# Substitutions in a minibinder against a bacterial plasmid stabilization system protein

A phenylalanine set among arginines marked the binding site on this bacterial plasmid stabilization system protein. The site ran along that residue's helix and onto a strand near the N-terminus. All structures and binding outcomes described here were computed, and none came from an experiment.

Target: MLPLSLSRAAVRFLDTLPPRQFRQVARRIIMLMADPRPADAERLRGYEYSRVTVGEYRVIFDIRDDVLCVVAIGERNDDEVYRRLMRR

Starting binder: YDEDDDDYEDISTKEFLDYIFKRLKDIYEEYSKFGDEDEEDYYIEEAEDFKEFIEFLYKNGMITKSQYRKYSKILKRAYQRVVEKAKKRKR

A model of the two together, with the target as the first chain:
């Protein structure tokens, strides 16, 4: 079980979610704290980040110094989130 | 592109949990007033799941005793709101 670091951008995205989707994503993040390397996590190609899918959303995270770092949350098909994080 | 928001300090476990439970409190209050009885089991199961989670966090030293009491009180009241809503449906 790891402590969490959650980006302000991720918090702002959570604020936009309706109640059901909010609970769904919030629970997934809490479950990541308990199991930070779930079987359904995907490594992003060419990057150090991983992602998990939650319904129509993705939680993008990394593990640094035994801290679960959630760097972004977005919709599955929103490439803009990736561009901001994955700039080369 | 504006990068100022990215310079803000990330939120910690405590800040995240405070945020979650504050919003859960509001969600359960709205459910008690306007929610459909079809969702009752969902709300009960979610309250129980979150209760087990905060017990786990406390036992693992991730939250303080004060945080544990605060979050447990929120969940207890959330559960009571669902039960009170069920009682209003009886004749």
């Amino acid at each position: 079980m790891l402590p969490l670091s959650l980006s302000r951008a991720a918090v702002r995205f959570l604020d936009t979610l309706p109640p059901r989707q909010f609970r769904q994503v919030a629970r997934r993040i809490i479950m990541l704290m308990a199991d930070p390397r779930p079987a359904d996590a995907e490594r992003l190609r060419g990057y150090e980040y991983s992602r998990v899918t939650v319904g129509e959303y993705r939680v993008i995270f990394d593990i640094r110094d035994d801290v679960l770092c959630v760097v972004a949350i977005g919709e599955r098909n929103d490439d803009e989130v990736y561009r901001r994080l994955m700039r080369r | 592109y504006d990068e100022d928001d990215d310079d803000y300090e990330d939120i910690s476990t405590k800040e995240f949990l405070d945020y979650i439970f504050k919003r859960l409190k509001d969600i359960y209050e709205e459910y008690s007033k306007f929610g459909d009885e079809d969702e009752e089991d969902y709300y009960i199961e979610e309250a129980e799941d979150f209760k087990e989670f905060i017990e786990f966090l406390y036992k693992n030293g991730m939250i303080t005793k004060s945080q544990y009491r605060k979050y447990s009180k929120i969940l207890k009241r959330a559960y009571q709101r669902v039960v009170e809503k069920a009682k209003k449906r009886k004749r």

Initially, the binder's short strand and the following loop lay along target Leu4 to Arg8, while its first two helices covered target Phe22, Arg23, Arg27 and Ile30.

Candidate 1. Arg23 to Tyr in the binder's first helix and Phe53 to Leu in its second scored level with the starting design, which remained the current lead. Tyrosine gave up arginine's hydrogen bonds to the backbone of target Leu14 and Leu17 but added packing on target Pro19, while leucine reached target Met31. Gains and losses may have cancelled.

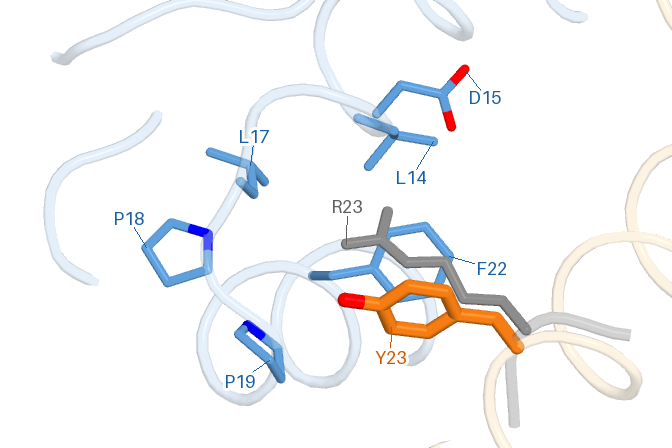
Arg23 to Tyr near target Leu14, Leu17, Pro19 and Phe22, with the old side chain gray, the new one orange and target residues blue. Throughout, dashed lines are the polar contacts of just the one model drawn; the discussion ignores those that don't recur across predictions.

Candidate 2. Glu46 to Gln, Phe50 to Leu and Met62 to Ala were computed to be unfavorable. In the second helix, neutral glutamine lost the salt bridges to target Arg23 and Arg27, and leucine fell short of target Arg27 and Ile30. The loop alanine kept target Met1 but released Leu2 and Pro3. Lost charge pairing and thinner packing could both have contributed.

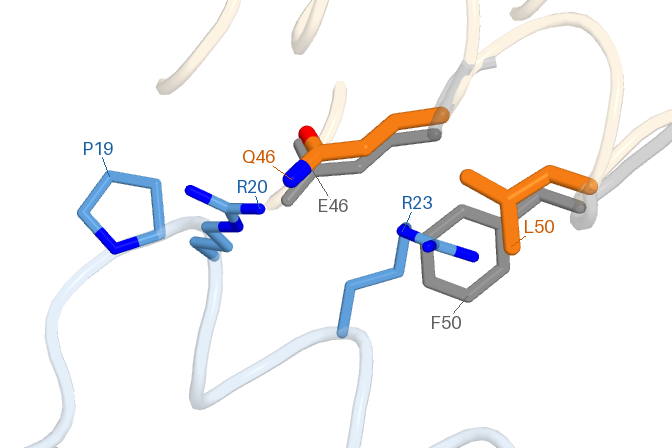
Glu46 to Gln and Phe50 to Leu near target Arg20 and Arg23, with the old binder laid onto the new pose.

Candidate 3. With Asp10 to Pro, Ser12 to Pro and Phe53 to Leu, the binder was predicted to bind more tightly and became the current lead. Binder Pro10 traded a hydrogen bond to target Ser5 for packing, binder Pro12 stayed peripheral, and the leucine touched target Met31 as well as Ile30. Proline restricts backbone motion and may have steadied the strand and loop, although no substitution was tested alone.

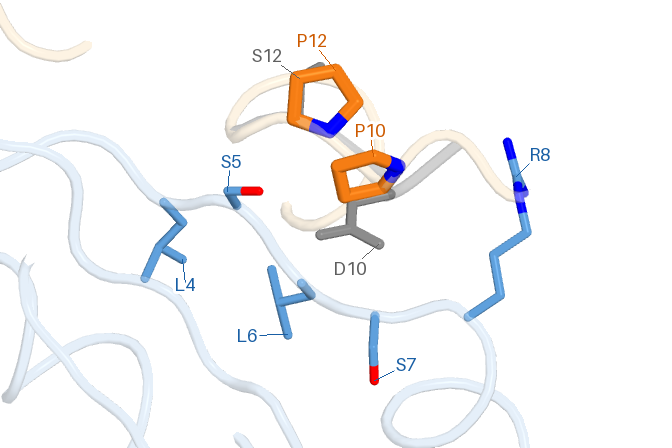
Asp10 to Pro and Ser12 to Pro beside target Leu4 to Arg8.

Candidate 4. Thr13 to Glu and Glu15 to Gln, early in the first helix, scored below the current lead. The new glutamate kept backbone pairing with target Leu4 but lost threonine's side-chain hydrogen bond to that backbone. This seemed the likelier cost, since binder Glu15 had only grazed target Arg8.

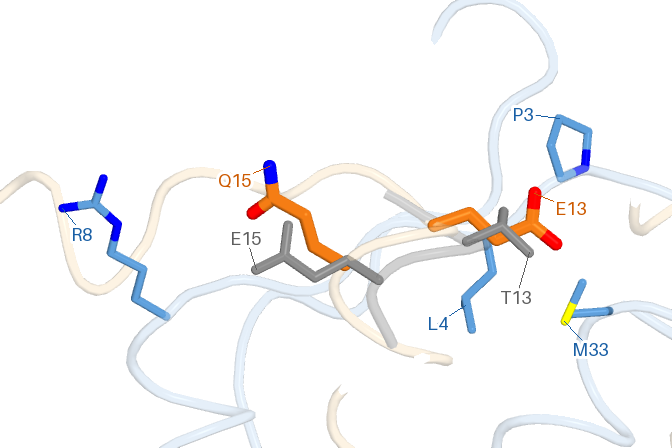
Thr13 to Glu and Glu15 to Gln near target Leu4, Arg8 and Met33.

Candidate 5. Thr13 to Phe, Tyr28 to Gln and Phe50 to Glu were computed to be strongly unfavorable. The pose shifted, and the new phenylalanine touched target Met33 without either of threonine's hydrogen bonds to target Leu4. Glutamate lay against target Arg23 instead of Arg27 and Ile30, while glutamine lost only a marginal contact.

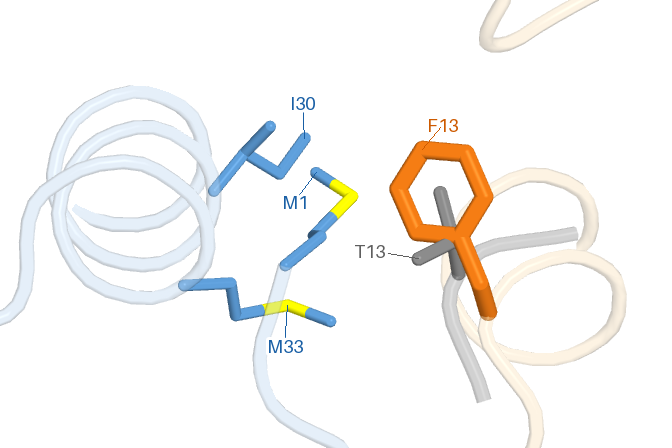
Thr13 to Phe near target Met1, Ile30 and Met33, with the old binder overlaid on the new pose.

Candidate 6. A binder carrying Thr13 to Met, Asp49 to Glu and Met62 to Tyr was predicted to bind much more weakly. Glutamate preserved the salt bridge to target Arg27, but methionine lost both hydrogen bonds to target Leu4, and tyrosine left target Leu2 and Pro3. Taken together, the replacements of binder Thr13 suggested that this pose suited a small hydroxyl-bearing residue there.

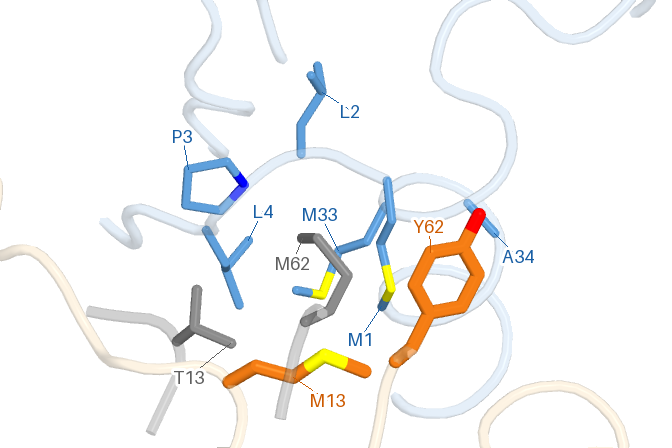
Thr13 to Met and Met62 to Tyr near target Met1 to Leu4 and Met33.

Candidate 7. Tyr42 to Asp and Phe50 to Asp were computed to be roughly neutral and were not kept. Binder Asp42 lost the ring's contact with target Arg20, whereas binder Asp50 exchanged packing for salt bridges with target Arg23 and Arg27. On this basic surface, charge pairing apparently could make up for lost aromatic contact.

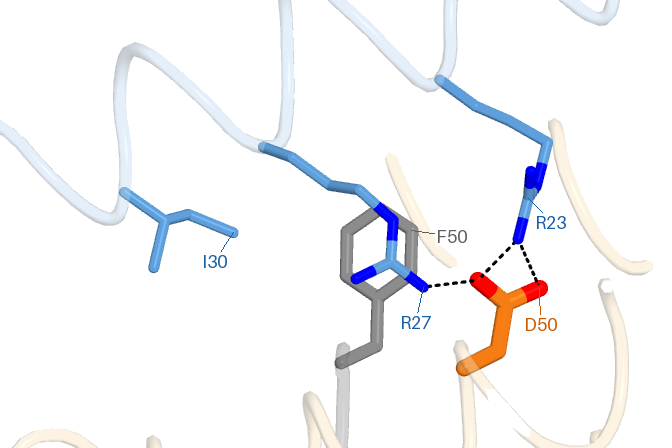
Phe50 to Asp near target Arg23, Arg27 and Ile30.

Candidate 8. Ile11 to Val in the loop and Ile20 to Val in the first helix scored above the current lead and were carried forward. Binder Val11 kept its backbone pairing with target Leu6 and added packing there, while binder Val20 still met target Phe22 and Ala26. Valine retains isoleucine's branching with one carbon fewer, which perhaps allowed a closer fit.

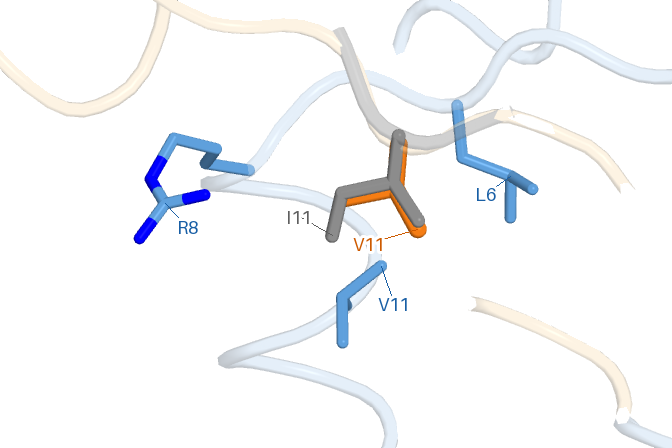
Ile11 to Val near target Leu6, Arg8 and Val11.

Candidate 9. Asp6 to Phe, Ile27 to Ala and Asp41 to Glu were computed to be favorable, and this design became the current lead. In the binder's N-terminal loop, phenylalanine gave up a salt bridge to target Arg12 and settled against target Ala9, Val71, Arg84, Leu85 and Arg88. Alanine kept only target Arg23, and binder position 41 stayed off the interface. The pose shifted and the strand pairing slid by two residues, so that binder Asp7, Glu9 and Val11 paired with target Arg8, Leu6 and Leu4. Covering the nonpolar patch plausibly helped, but its effect was not isolated.

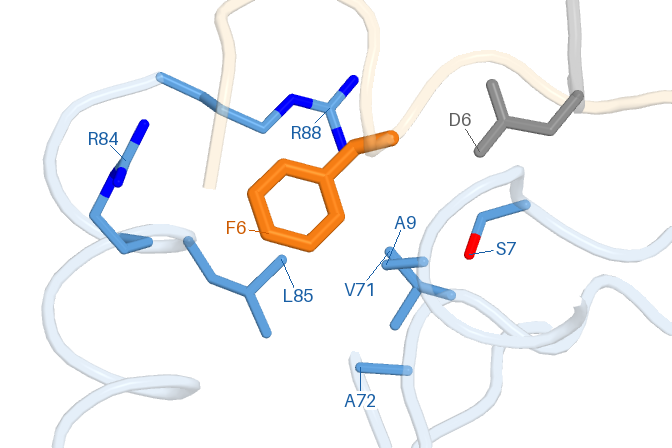
Asp6 to Phe near target Val71, Arg84 and Leu85, with the old binder laid onto the new pose.

Candidate 10. Glu9 to Gly with Phe50 to Ser scored far below the current lead. Glycine maintained backbone pairing with target Leu6, but serine could not replace the ring that had rested on target Arg23 and Arg27. Lost packing was a likely cause, possibly compounded by a more flexible strand.

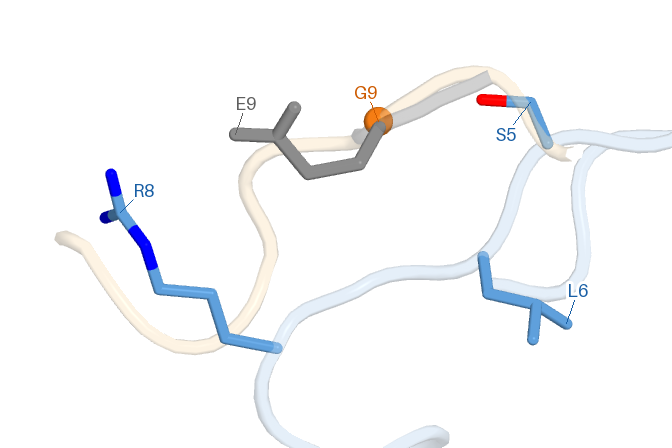
Glu9 to Gly beside target Ser5, Leu6 and Arg8.

Candidate 11. After Tyr8 to Gly and Lys88 to Leu, the binder was predicted to bind more weakly. The strand tyrosine had covered target Ser5, Leu6, Ser7, Cys69 and Val71. Glycine covered none of them, and the pose shifted back toward the earlier strand pairing. Binder position 88, in the third helix, made no lasting contact in either form.

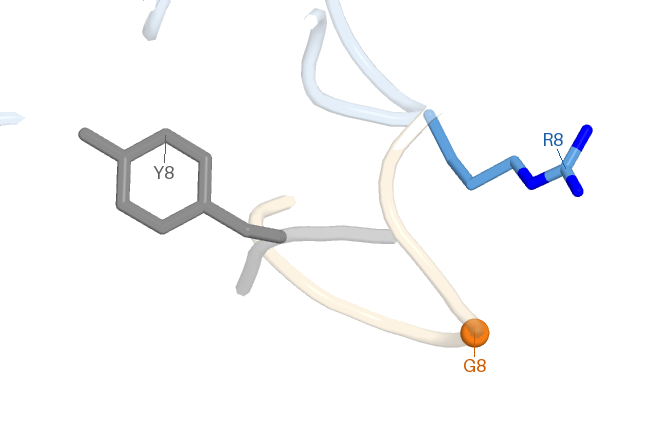
Tyr8 to Gly near target Arg8, with the old binder overlaid on the new pose.

Candidate 12. Tyr8 to Gly, paired with Lys33 to Thr, was computed to be unfavorable. The ring's packing vanished and the strand pairing reverted again, while binder position 33 stayed clear of the target. The same result with a different noncontacting partner implicated the loss of tyrosine, which probably held the strand in register.

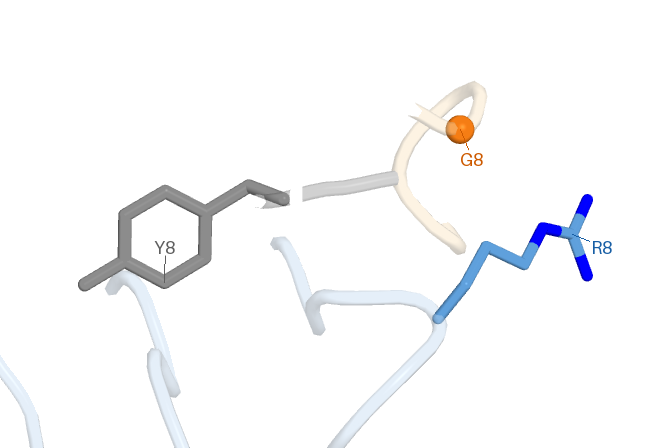
Tyr8 to Gly and target Arg8, with the old binder superimposed on the new pose.

Candidate 13. Tyr1 to His, Leu17 to Phe and Ala27 to Tyr scored far below the current lead. Histidine lost the terminal tyrosine's contacts with target Ala9, Glu80, Val81 and Arg84. In the first helix, phenylalanine added target Met33, and tyrosine added target Pro19 and Phe22. The larger rings may have crowded the interface, but the contacts did not explain so large a drop.

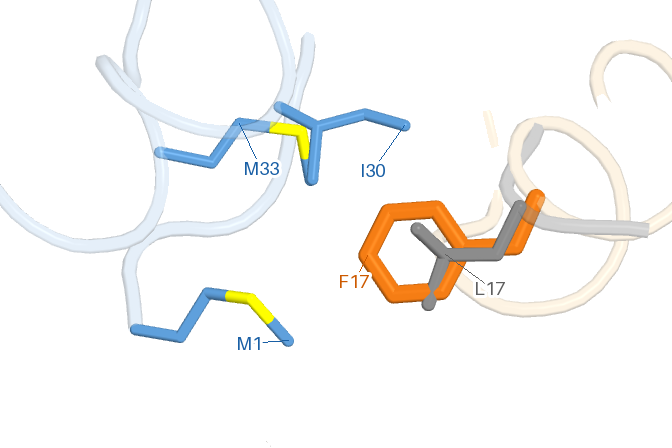
Leu17 to Phe near target Met1, Ile30 and Met33.

Candidate 14. Tyr1 to Gly, Glu9 to Gly and Glu39 to Asn left predicted binding essentially unchanged, and the current lead stood. The terminal packing disappeared, as did backbone pairing with target Leu6 and a salt bridge to target Arg20. A new salt bridge from binder Asp5 to target Arg84 may have compensated. This tolerance pointed toward Phe50 to Ser in candidate 10, and the helix substitutions in candidate 13, as the likelier liabilities.

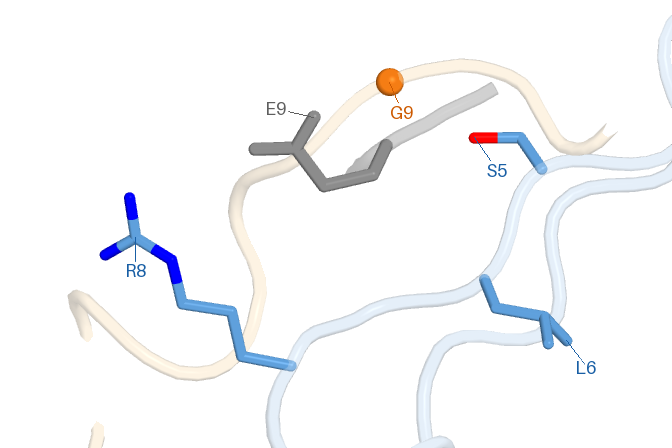
Glu9 to Gly near target Ser5, Leu6 and Arg8.

Candidate 15. Combining Tyr8 to Gly, Glu9 to Lys and Val11 to Ile was computed to be unfavorable. Neither glycine nor lysine held on to the target, and isoleucine kept target Leu4 but lost Leu6. The missing ring again offered an explanation, and lysine's positive charge may also have suited this arginine-rich site poorly.

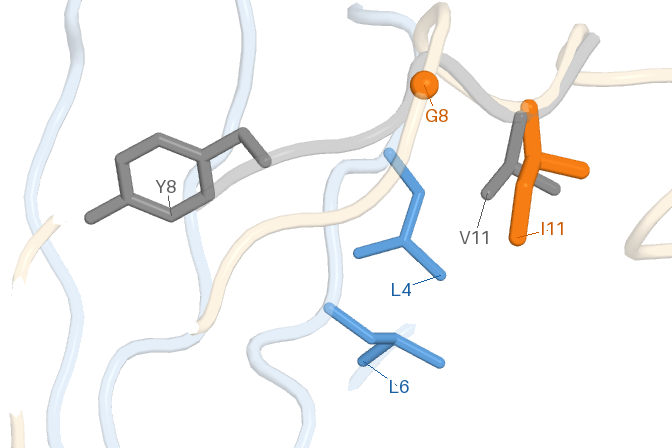
Tyr8 to Gly and Val11 to Ile with target Leu4 and Leu6, the old binder laid onto the new pose.

Candidate 16. With Tyr8 to Asp, Val11 to Ile and Phe50 to Asn, the design was predicted to bind more weakly. Aspartate formed a salt bridge with target Arg12, but the pose shifted and the strand returned to its earlier pairing. Asparagine only brushed target Arg23. The new charge pair apparently did not repay the loss of both rings.

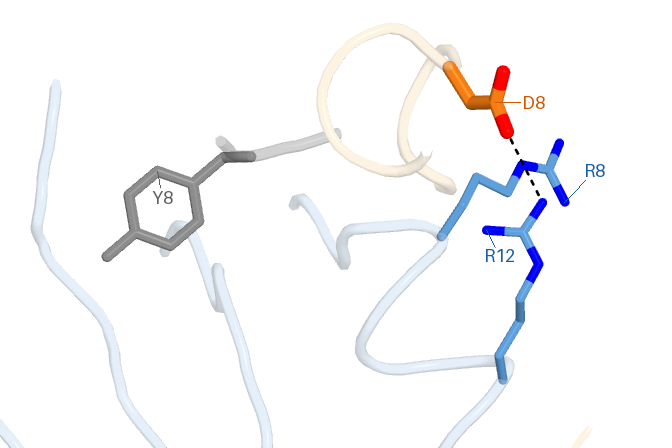
Tyr8 to Asp near target Arg8 and Arg12, with the old binder overlaid on the new pose.

Candidate 17. Asp4 to Thr, Glu46 to Met and Asp49 to Glu scored below the current lead. The loop threonine gained a hydrogen bond to target Arg8. Methionine could not keep the salt bridge to target Arg23, and the new glutamate took it over, abandoning target Arg27. Reduced charge pairing along the second helix was a plausible cost.

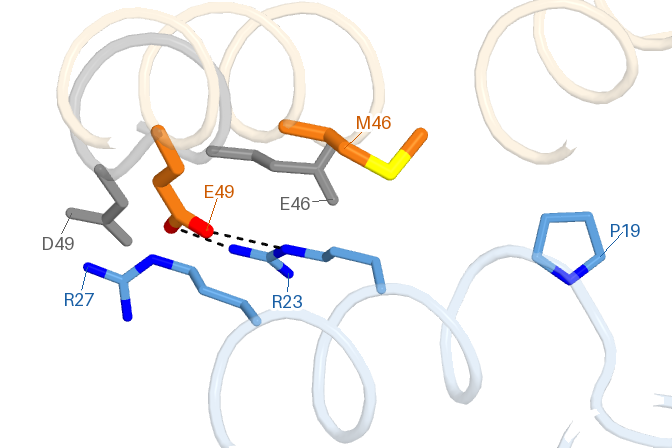
Glu46 to Met and Asp49 to Glu near target Arg23 and Arg27.

The best design was candidate 9, which was predicted to bind far more tightly than the start, with a confidently modelled interface. It carried Asp6 to Phe, Asp10 to Pro, Ile11 to Val, Ser12 to Pro, Ile20 to Val, Ile27 to Ala, Asp41 to Glu and Phe53 to Leu.

Final binder: YDEDDFDYEPVPTKEFLDYVFKRLKDAYEEYSKFGDEDEEEYYIEEAEDFKELIEFLYKNGMITKSQYRKYSKILKRAYQRVVEKAKKRKR

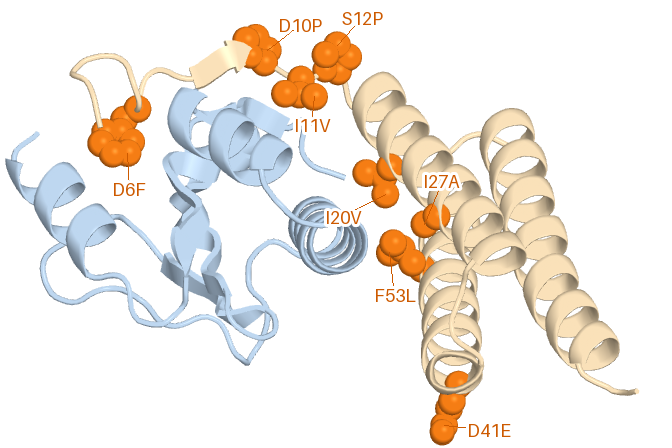
The final complex, with the target pale blue, the binder pale orange and side chains that differ from the start as orange spheres.

The predictions favored a binder that paired its backbone with target Leu4 to Arg8 and placed aromatic rings at binder positions 6 and 8, around target Val71. Favored designs had prolines at binder positions 10 and 12 and compact nonpolar residues at 11, 20, 27 and 53, although these arrived in groups. Facing target Arg23 and Arg27, the predictions preferred acidic residues at binder positions 46 and 49 and phenylalanine at 50, where a salt-bridging aspartate was tolerated in the earlier pose. They disfavored combinations that removed binder Tyr8, enlarged Thr13, put rings at both 17 and 27, neutralized Glu46, or gave up the ring at 50 without gaining salt bridges there.